# Minibinder design against a MarR family regulator

The target was a DNA-binding MarR family transcriptional regulator.

Target sequence: MSNDICTCSPLRRLTRKITVIYDHHLQPNGLTITQYSLISRIGRSGPVANIGLATDMGMDRSTLSRALKPLIAAGWIETVDLPAEEHLDKRSFALQLTAAGRKKLDEARPNWRRAQDEIDSQLGPRLAGELTEMINDAYGKLQDI

Starting minibinder: SDYEDLEEMSVEELIAEANRLIAEYKLSAKLQAVLDQLKANFEAYEMTEEEKRRALINLAEWYRAIAEKKAQ

The two are predicted to dock like this:
Amino acid sequence: MSNDICTCSPLRRLTRKITVIYDHHLQPNGLTITQYSLISRIGRSGPVANIGLATDMGMDRSTLSRALKPLIAAGWIETVDLPAEEHLDKRSFALQLTAAGRKKLDEARPNWRRAQDEIDSQLGPRLAGELTEMINDAYGKLQDI
Amino acid sequence: SDYEDLEEMSVEELIAEANRLIAEYKLSAKLQAVLDQLKANFEAYEMTEEEKRRALINLAEWYRAIAEKKAQ
Repeated sequence: MSNDICTCSPLRRLTRKITVIYDHHLQPNGLTITQYSLISRIGRSGPVANIGLATDMGMDRSTLSRALKPLIAAGWIETVDLPAEEHLDKRSFALQLTAAGRKKLDEARPNWRRAQDEIDSQLGPRLAGELTEMINDAYGKLQDI
Repeated sequence: SDYEDLEEMSVEELIAEANRLIAEYKLSAKLQAVLDQLKANFEAYEMTEEEKRRALINLAEWYRAIAEKKAQ
């Protein structure tokens, strides 16, 4: 059984299960975990150029752009207004949270914490720590194509 | 790469590099404000040293690309 299963299938199964837990706890905030993660990363590490954010999130630029649209439309994320000579190209821009976005992040963080605590509790601290470490190590070792 | 040296810099060195780029290439007040806001976030969100470094490396790479364009 295990020698016929690719790495992708069990990873996707686990991701789906964890995602259900995060989304359940974030439901009162009207956010998915993907949306929370973007808002949180921009809030903590921003203002940030879109290319740097895409790299940090492991997303290509088109996937990031599509994920950002509803968050910008909601008024939580905005582009940084730069002089024309400081634009690298038409697809290059910087992002930051609006005041409403910072408020949204702060309101959602306790629910995110509850989701994370539930996951950690179910896995136990040893497995939770080992899993995260192994995922980060594996991600770092795999080369981009 | 052109940015290998950034990976070896401390938080303090990366801030100095961003400030150097602003001064040397006369980057706008808007880009100065970007750096200032990022630094404010370090305390507001209790960022780890590695989180700070990663954010500053991304910012310095971005500033270098802008500076390079302005020098053309």

All structures and binding outcomes described here were computed, and none was measured in an assay.

Candidate 1. Leu31Val + Gln37Ala changed the binder's second helix, where Leu31 lay against target Leu82 and Glu86, and Gln37 against target Pro47. For this variant, the predicted binding affinity declined. Val31 reached only Leu82, Ala37 made no lasting contact, and binder Tyr45 lost its backbone hydrogen bond to target Arg44. The shorter side chains probably covered the target's loops less well. The starting design remained the template.

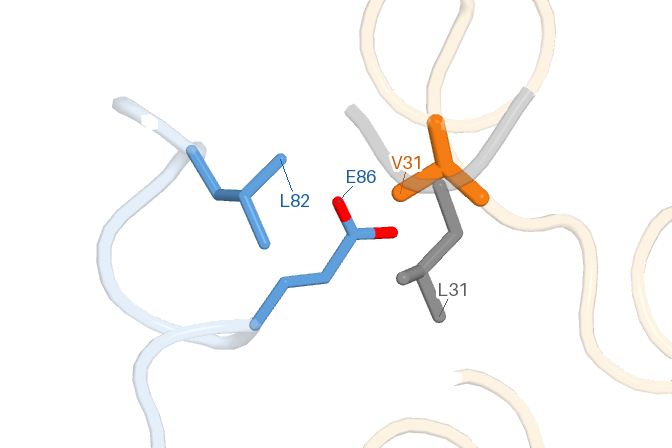
Leu31Val beside target Leu82 and Glu86, with the old side chain in gray, the new one in orange and target residues in blue. Each close-up shows one of several predicted models, with close polar atoms joined by dashes; a bond that most other predictions lack is treated as absent in the text.

Candidate 2. In Leu31Phe + Ala65Val + Lys69Glu, the Leu31 mutation was joined by two in the third helix. Ala65 and Lys69 both touched target Leu88, and Lys69 hydrogen-bonded to the backbone of target His87. With these introduced, the computed verdict was severe impairment of binding. No reliable pose emerged. Extra bulk or a negative charge near this acidic target loop could have been responsible.

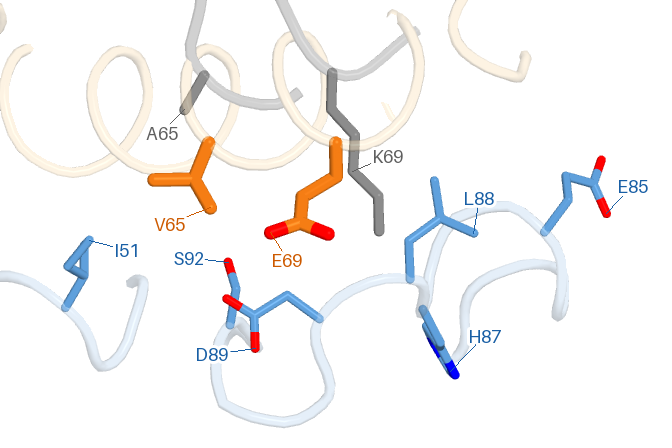
Lys69Glu and Ala65Val with target Ile51, Glu85, His87, Leu88, Asp89 and Ser92.

Candidate 3. Gln37Lys alone replaced the glutamine resting on target Pro47. Following this mutation, the binder was predicted to bind less tightly than the template. Lys37 still touched Pro47 but brought its positive charge close to target Arg102, so repulsion was a plausible cost in this setting. Binder Tyr45 gained contact with Arg102 and lost its backbone hydrogen bond to target Arg44.

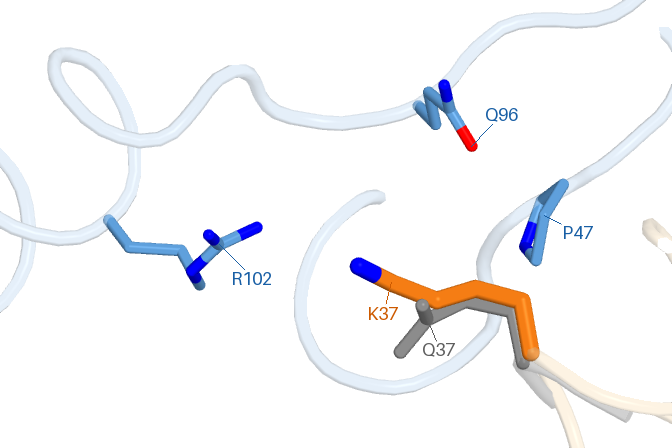
Gln37Lys with target Pro47, Gln96 and Arg102.

Candidate 4. Asn41Asp altered a second-helix residue that hydrogen-bonded to the backbone of target Gly43 and Gly46 and touched target Arg44. Our calculations indicated that it disfavored complex formation. Asp41 formed a salt bridge with target Arg102 in place of those contacts, while binder Gln37, Leu38 and Tyr45 also lost interactions. An amide can donate hydrogen bonds to backbone carbonyls and a carboxylate cannot, which may explain why the salt bridge was a poor exchange.

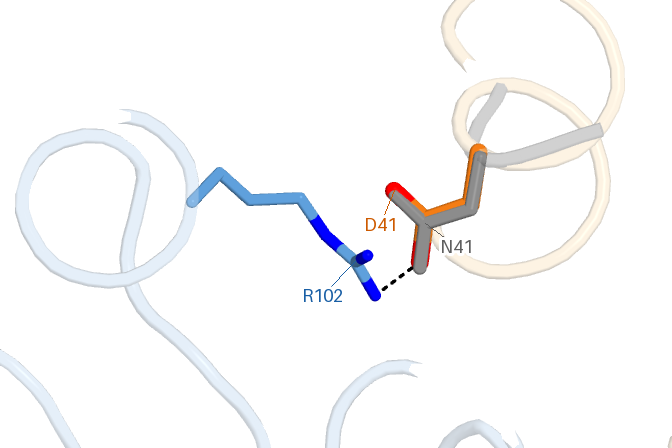
Asn41Asp with target Arg102, the old binder laid onto the new pose.

Candidate 5. Ala60Val enlarged a third-helix residue that had no sustained contact with the target. Our model suggested that it enhanced recognition of the target. Val60 made no sustained contact either, so the interface did not explain the gain, although better packing within the binder was possible. This candidate became the template.

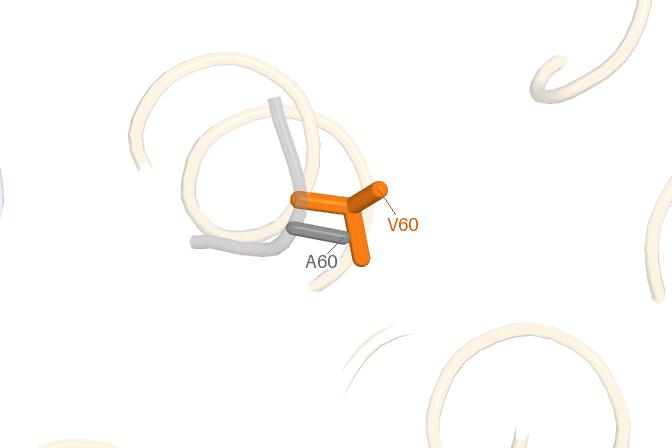
Ala60Val, with no target residue near enough to draw.

Candidate 6. Logged Leu31Ile + Gln37Lys + Lys70Met. Leu31 touched target Leu82 and Glu86, Gln37 touched target Pro47, and Lys70, in the third helix, formed a salt bridge with Glu86. Predicted affinity for the target: much worsened. Ile31 kept only Leu82, Lys37 stayed on Pro47, and the uncharged Met70 merely grazed target Glu85 and Glu86. Binder Asn41 and Tyr45 lost hydrogen bonds to target Gly43 and Arg44, respectively. A looser hold on Glu86 probably contributed.

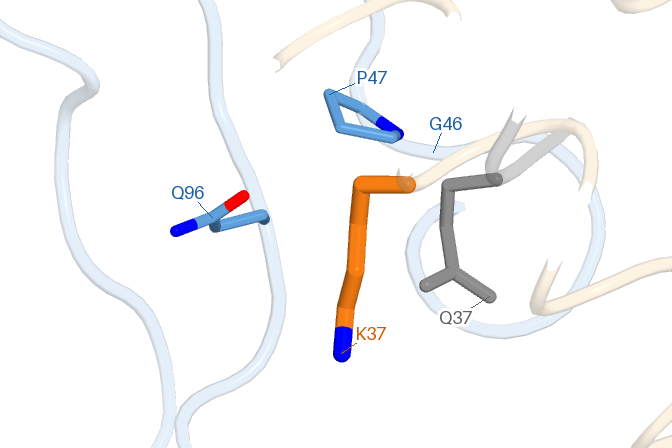
Gln37Lys with target Gly46, Pro47 and Gln96.

Candidate 7. Leu31Ile + Gln37Leu + Lys70His revisited the same positions, whose template residues met target Leu82, Glu86 and Pro47. For this variant, the predicted affinity fell sharply. The binder could not be placed with confidence. Histidine is shorter than lysine and mostly neutral, so the Glu86 salt bridge may again have been forfeited, though the other mutations could have mattered as much.

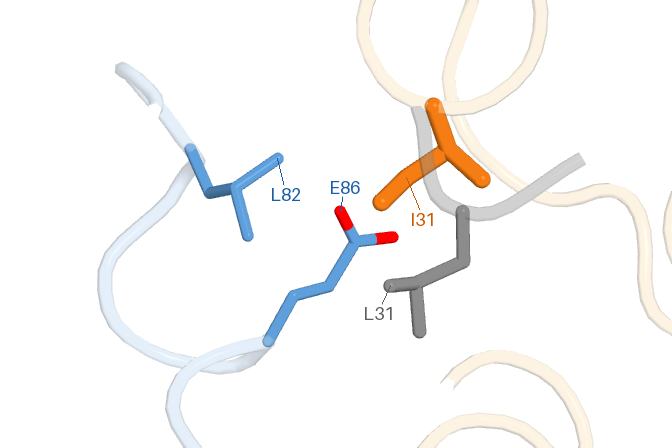
Leu31Ile with target Leu82 and Glu86.

Candidate 8. Leu27Lys + Tyr45Glu + Ile66Phe spanned the interface. Leu27, in a binder loop, brushed target Glu86, and Ile66 lay against Glu86 and Leu88. Tyr45, in the second helix, rested on target Arg44 and made hydrogen bonds with it and with Arg102. The computed verdict for binding was major impairment. Without a dependable pose, removal of the tyrosine ring and crowding by Phe66 were only possible explanations.

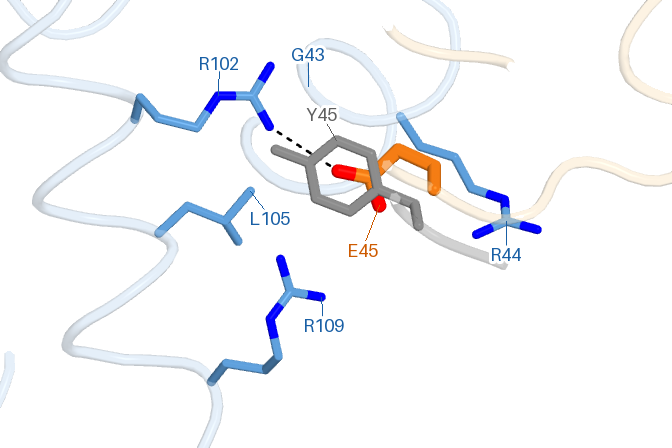
Tyr45Glu with target Gly43, Arg44, Arg102, Leu105 and Arg109.

Candidate 9. Tyr45Asp + Lys69Ser replaced the tyrosine beside target Arg44 and Arg102 and the lysine bonded to the backbone of target His87. Following these mutations, the binder was expected to bind far less tightly. Asp45 only skimmed target Gly43, Arg44 and Arg102, and Ser69 scarcely reached target Leu88. Both side chains seemed too short to replace the lost contacts, even though aspartate complemented the arginines in charge.

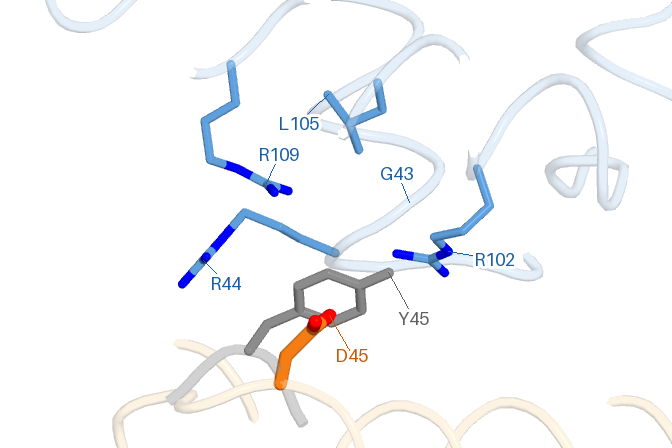
Tyr45Asp with target Gly43, Arg44, Arg102, Leu105 and Arg109.

Candidate 10. Leu27Phe + Leu31Phe + Ile66Val changed residues around target Glu86. Leu27 brushed it, while Leu31 and Ile66 lay against it and also touched target Leu82 and Leu88, respectively. Our calculations indicated that the combination strongly disfavored complex formation. The pose was unresolved, as in the earlier candidate carrying Phe31. This hinted that a ring fitted poorly there, but the mutation was never tested alone.

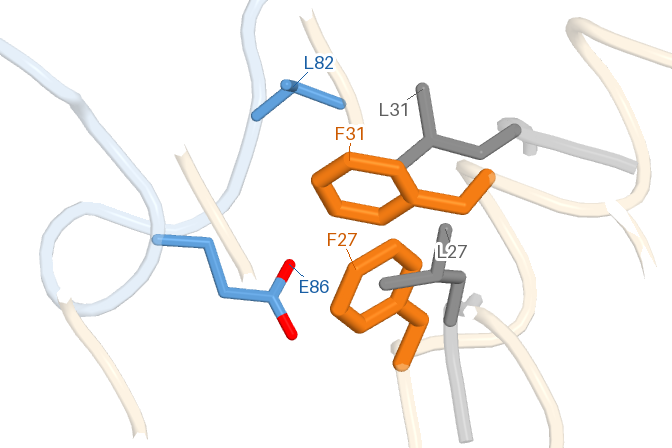
Leu31Phe and Leu27Phe with target Leu82 and Glu86.

Candidate 11. Lys26Gly + Ala44Ser + Leu59Lys involved residues with little hold on the target. Binder Lys26, in a loop, grazed target Glu86, while Ala44 in the second helix and Leu59 in the third had no persistent contacts. Our model suggested that these mutations enhanced recognition. Lys59 hydrogen-bonded to the backbone of target Ser45 and Pro47, whereas Gly26 and Ser44 stayed clear of the target. Binder Tyr45 gained contact with target Gly43, but binder Leu31 lost contact with target Leu82, and binder Tyr45 and Met47 lost interactions with target Arg44. Lysine's long reach and amino group suit exposed backbone carbonyls, although its contribution was not isolated. All three mutations entered the template.

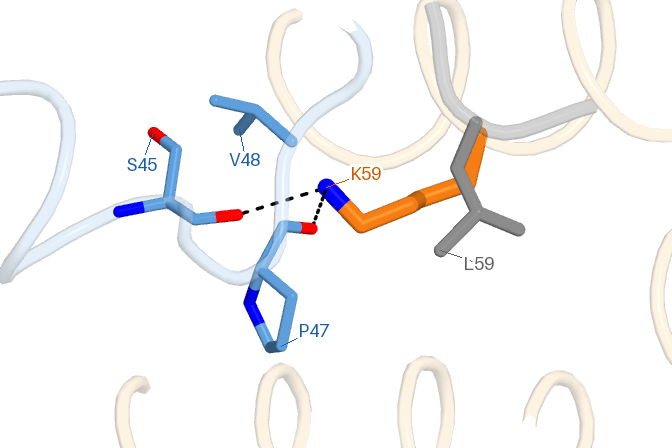
Leu59Lys with target Ser45, Pro47 and Val48.

Candidate 12. Logged Val34Phe + Gln37Lys, at second-helix positions that both touched target Pro47. Predicted affinity for the target: improved. Phe34 extended across target Pro47, Val80, Leu82 and Ala94, and Lys37 stayed on Pro47. Binder Ser44 gained a hydrogen bond to target Arg102, and binder Tyr45 touched Arg102 and recovered its backbone bond to target Arg44. Because Gln37Lys alone had been unfavorable on an earlier template, the ring's coverage of this hydrophobic patch was the likelier source of the gain, though that remained an inference. Both mutations were carried forward.

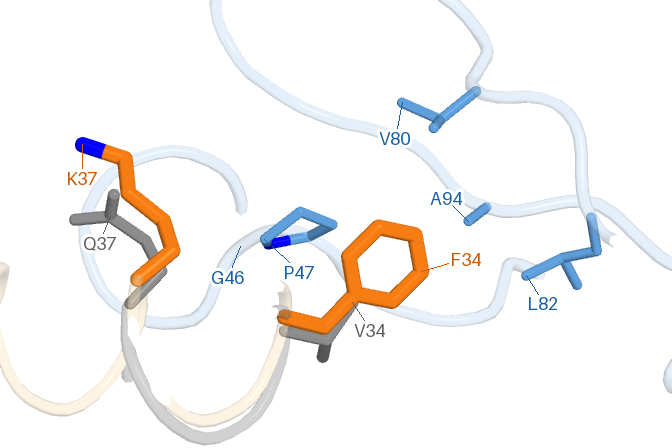
Val34Phe and Gln37Lys with target Gly46, Pro47, Val80, Leu82 and Ala94.

Candidate 13. Ser44Gln + Lys59Phe + Ile66Val replaced the serine bonded to target Arg102, the lysine bonded to the backbone of target Ser45 and Pro47, and the isoleucine against target Glu86 and Leu88. For this variant, the predicted affinity declined steeply. No trustworthy pose was obtained. Phenylalanine could not supply the lysine's hydrogen bonds, but the loss could not be assigned to one mutation.

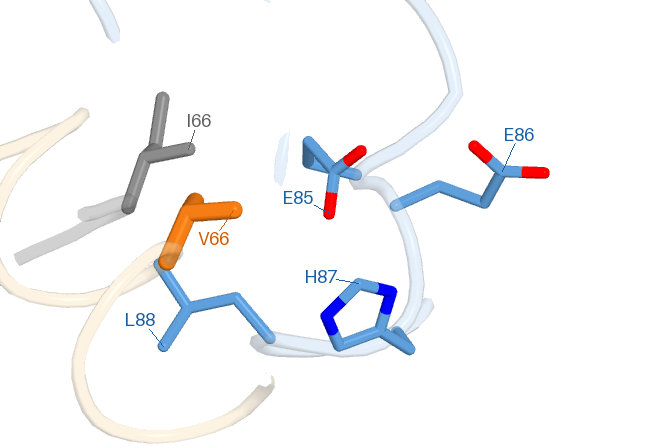
Ile66Val with target Glu85, Glu86, His87 and Leu88.

Candidate 14. Leu27Lys + Lys30Asp + Tyr45Trp came next. Leu27 brushed target Glu86, Lys30 in the second helix hydrogen-bonded to the backbone of target Asp81, and Tyr45 lay against target Gly43, Arg44 and Arg102. With these introduced, the computed verdict was heavy impairment of binding. Lys27 made no regular contact, and Asp30 placed a negative charge near Glu86. Trp45 additionally reached target Leu105 but lacked the backbone bond to Arg44. Binder Ser28 and Ser44 each lost hydrogen bonding, to Glu86 and Arg102 respectively. Charge repulsion probably contributed, leaving the tryptophan's own effect uncertain.

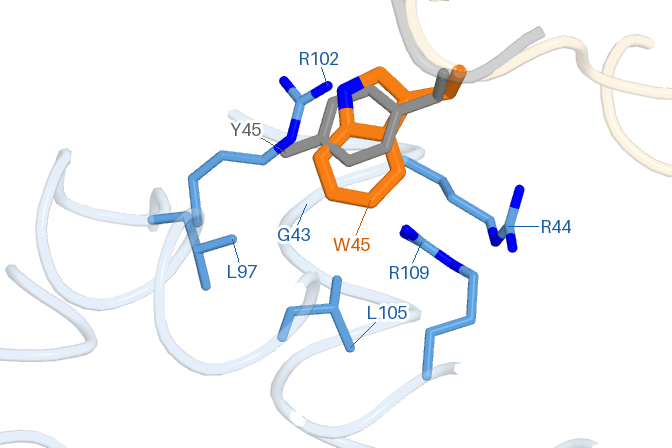
Tyr45Trp with target Gly43, Arg44, Leu97, Arg102, Leu105 and Arg109.

Candidate 15. Tyr3Asp + Asn19Glu changed the binder's N-terminal loop and first helix, at positions that did not engage the target. Following these mutations, the binder was predicted to bind less tightly. Neither new residue engaged it either, yet binder Leu38, Ser44 and Lys70 lost interactions with target Ser45, Arg102 and Glu86, respectively. The effect appeared indirect.

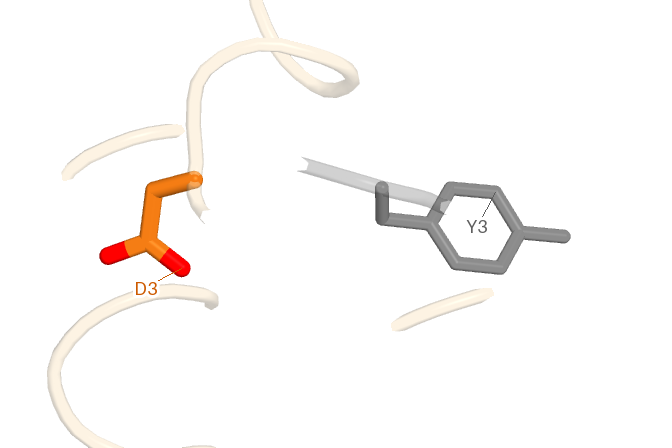
Tyr3Asp, with the old binder laid onto the new pose and no target residue near enough to draw.

Candidate 16. Asn19Glu was tested alone, again replacing an asparagine without stable target contacts. Our calculations indicated that it disfavored complex formation. Glu19 remained off the interface, but binder Ser44 lost a hydrogen bond to target Arg102, binder Lys70 lost its salt bridge with target Glu86, and binder Lys37 sat near the like-charged Arg102. This mutation could thus account for the preceding decline, although the contacts did not reveal how it acted. The template was retained.

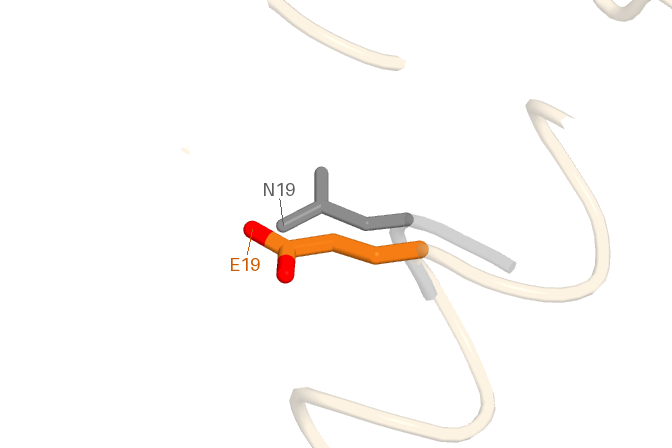
Asn19Glu, with no target residue near enough to draw.

The best design overall was candidate 12, carrying Lys26Gly + Val34Phe + Gln37Lys + Ala44Ser + Leu59Lys + Ala60Val. It was predicted to bind far better than the starting design, with a confidently modelled interface.

Final sequence: SDYEDLEEMSVEELIAEANRLIAEYGLSAKLQAFLDKLKANFESYEMTEEEKRRALINKVEWYRAIAEKKAQ

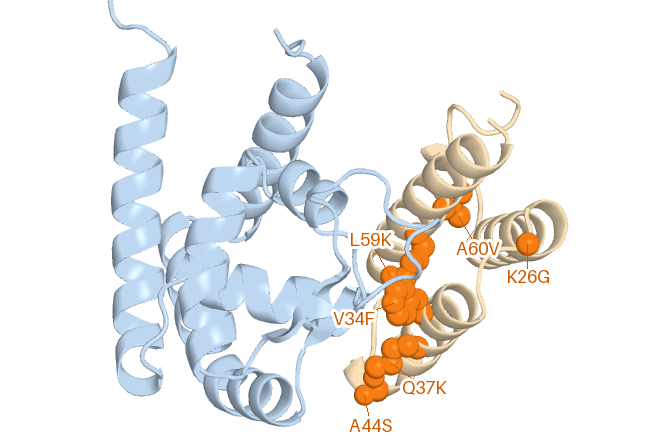
The whole final complex, with the target in pale blue, the binder in pale orange and side chains that differ from the start as orange spheres.

Overall, the predictions favored aromatic side chains at binder positions 34 and 62, where Phe34 and the unchanged Trp62 covered the hydrophobic surface around target Leu82 and Ala94. Along the target loop at Gly43 to Pro47 and its flanking helix, they favored hydrogen-bond donors, Asn41 and Lys59, directed at the backbone. Binder Ser44 and Tyr45 met target Arg102, and binder Glu51 paired with target Arg44. At the acidic target loop spanning Asp81 to Leu88, the favored binder kept lysines at 30, 69 and 70, a hydrogen-bonding serine at 28, and aliphatic Leu31 and Ile66.

The predictions argued against aspartate at binder position 41, glutamate at 19, and lysine at 37 as a lone change. With less certainty, because the mutations came in groups, they also disfavored acids at binder positions 30, 45 and 69, loss of the charge at 70, and reshaping the side chains at 31 and 66.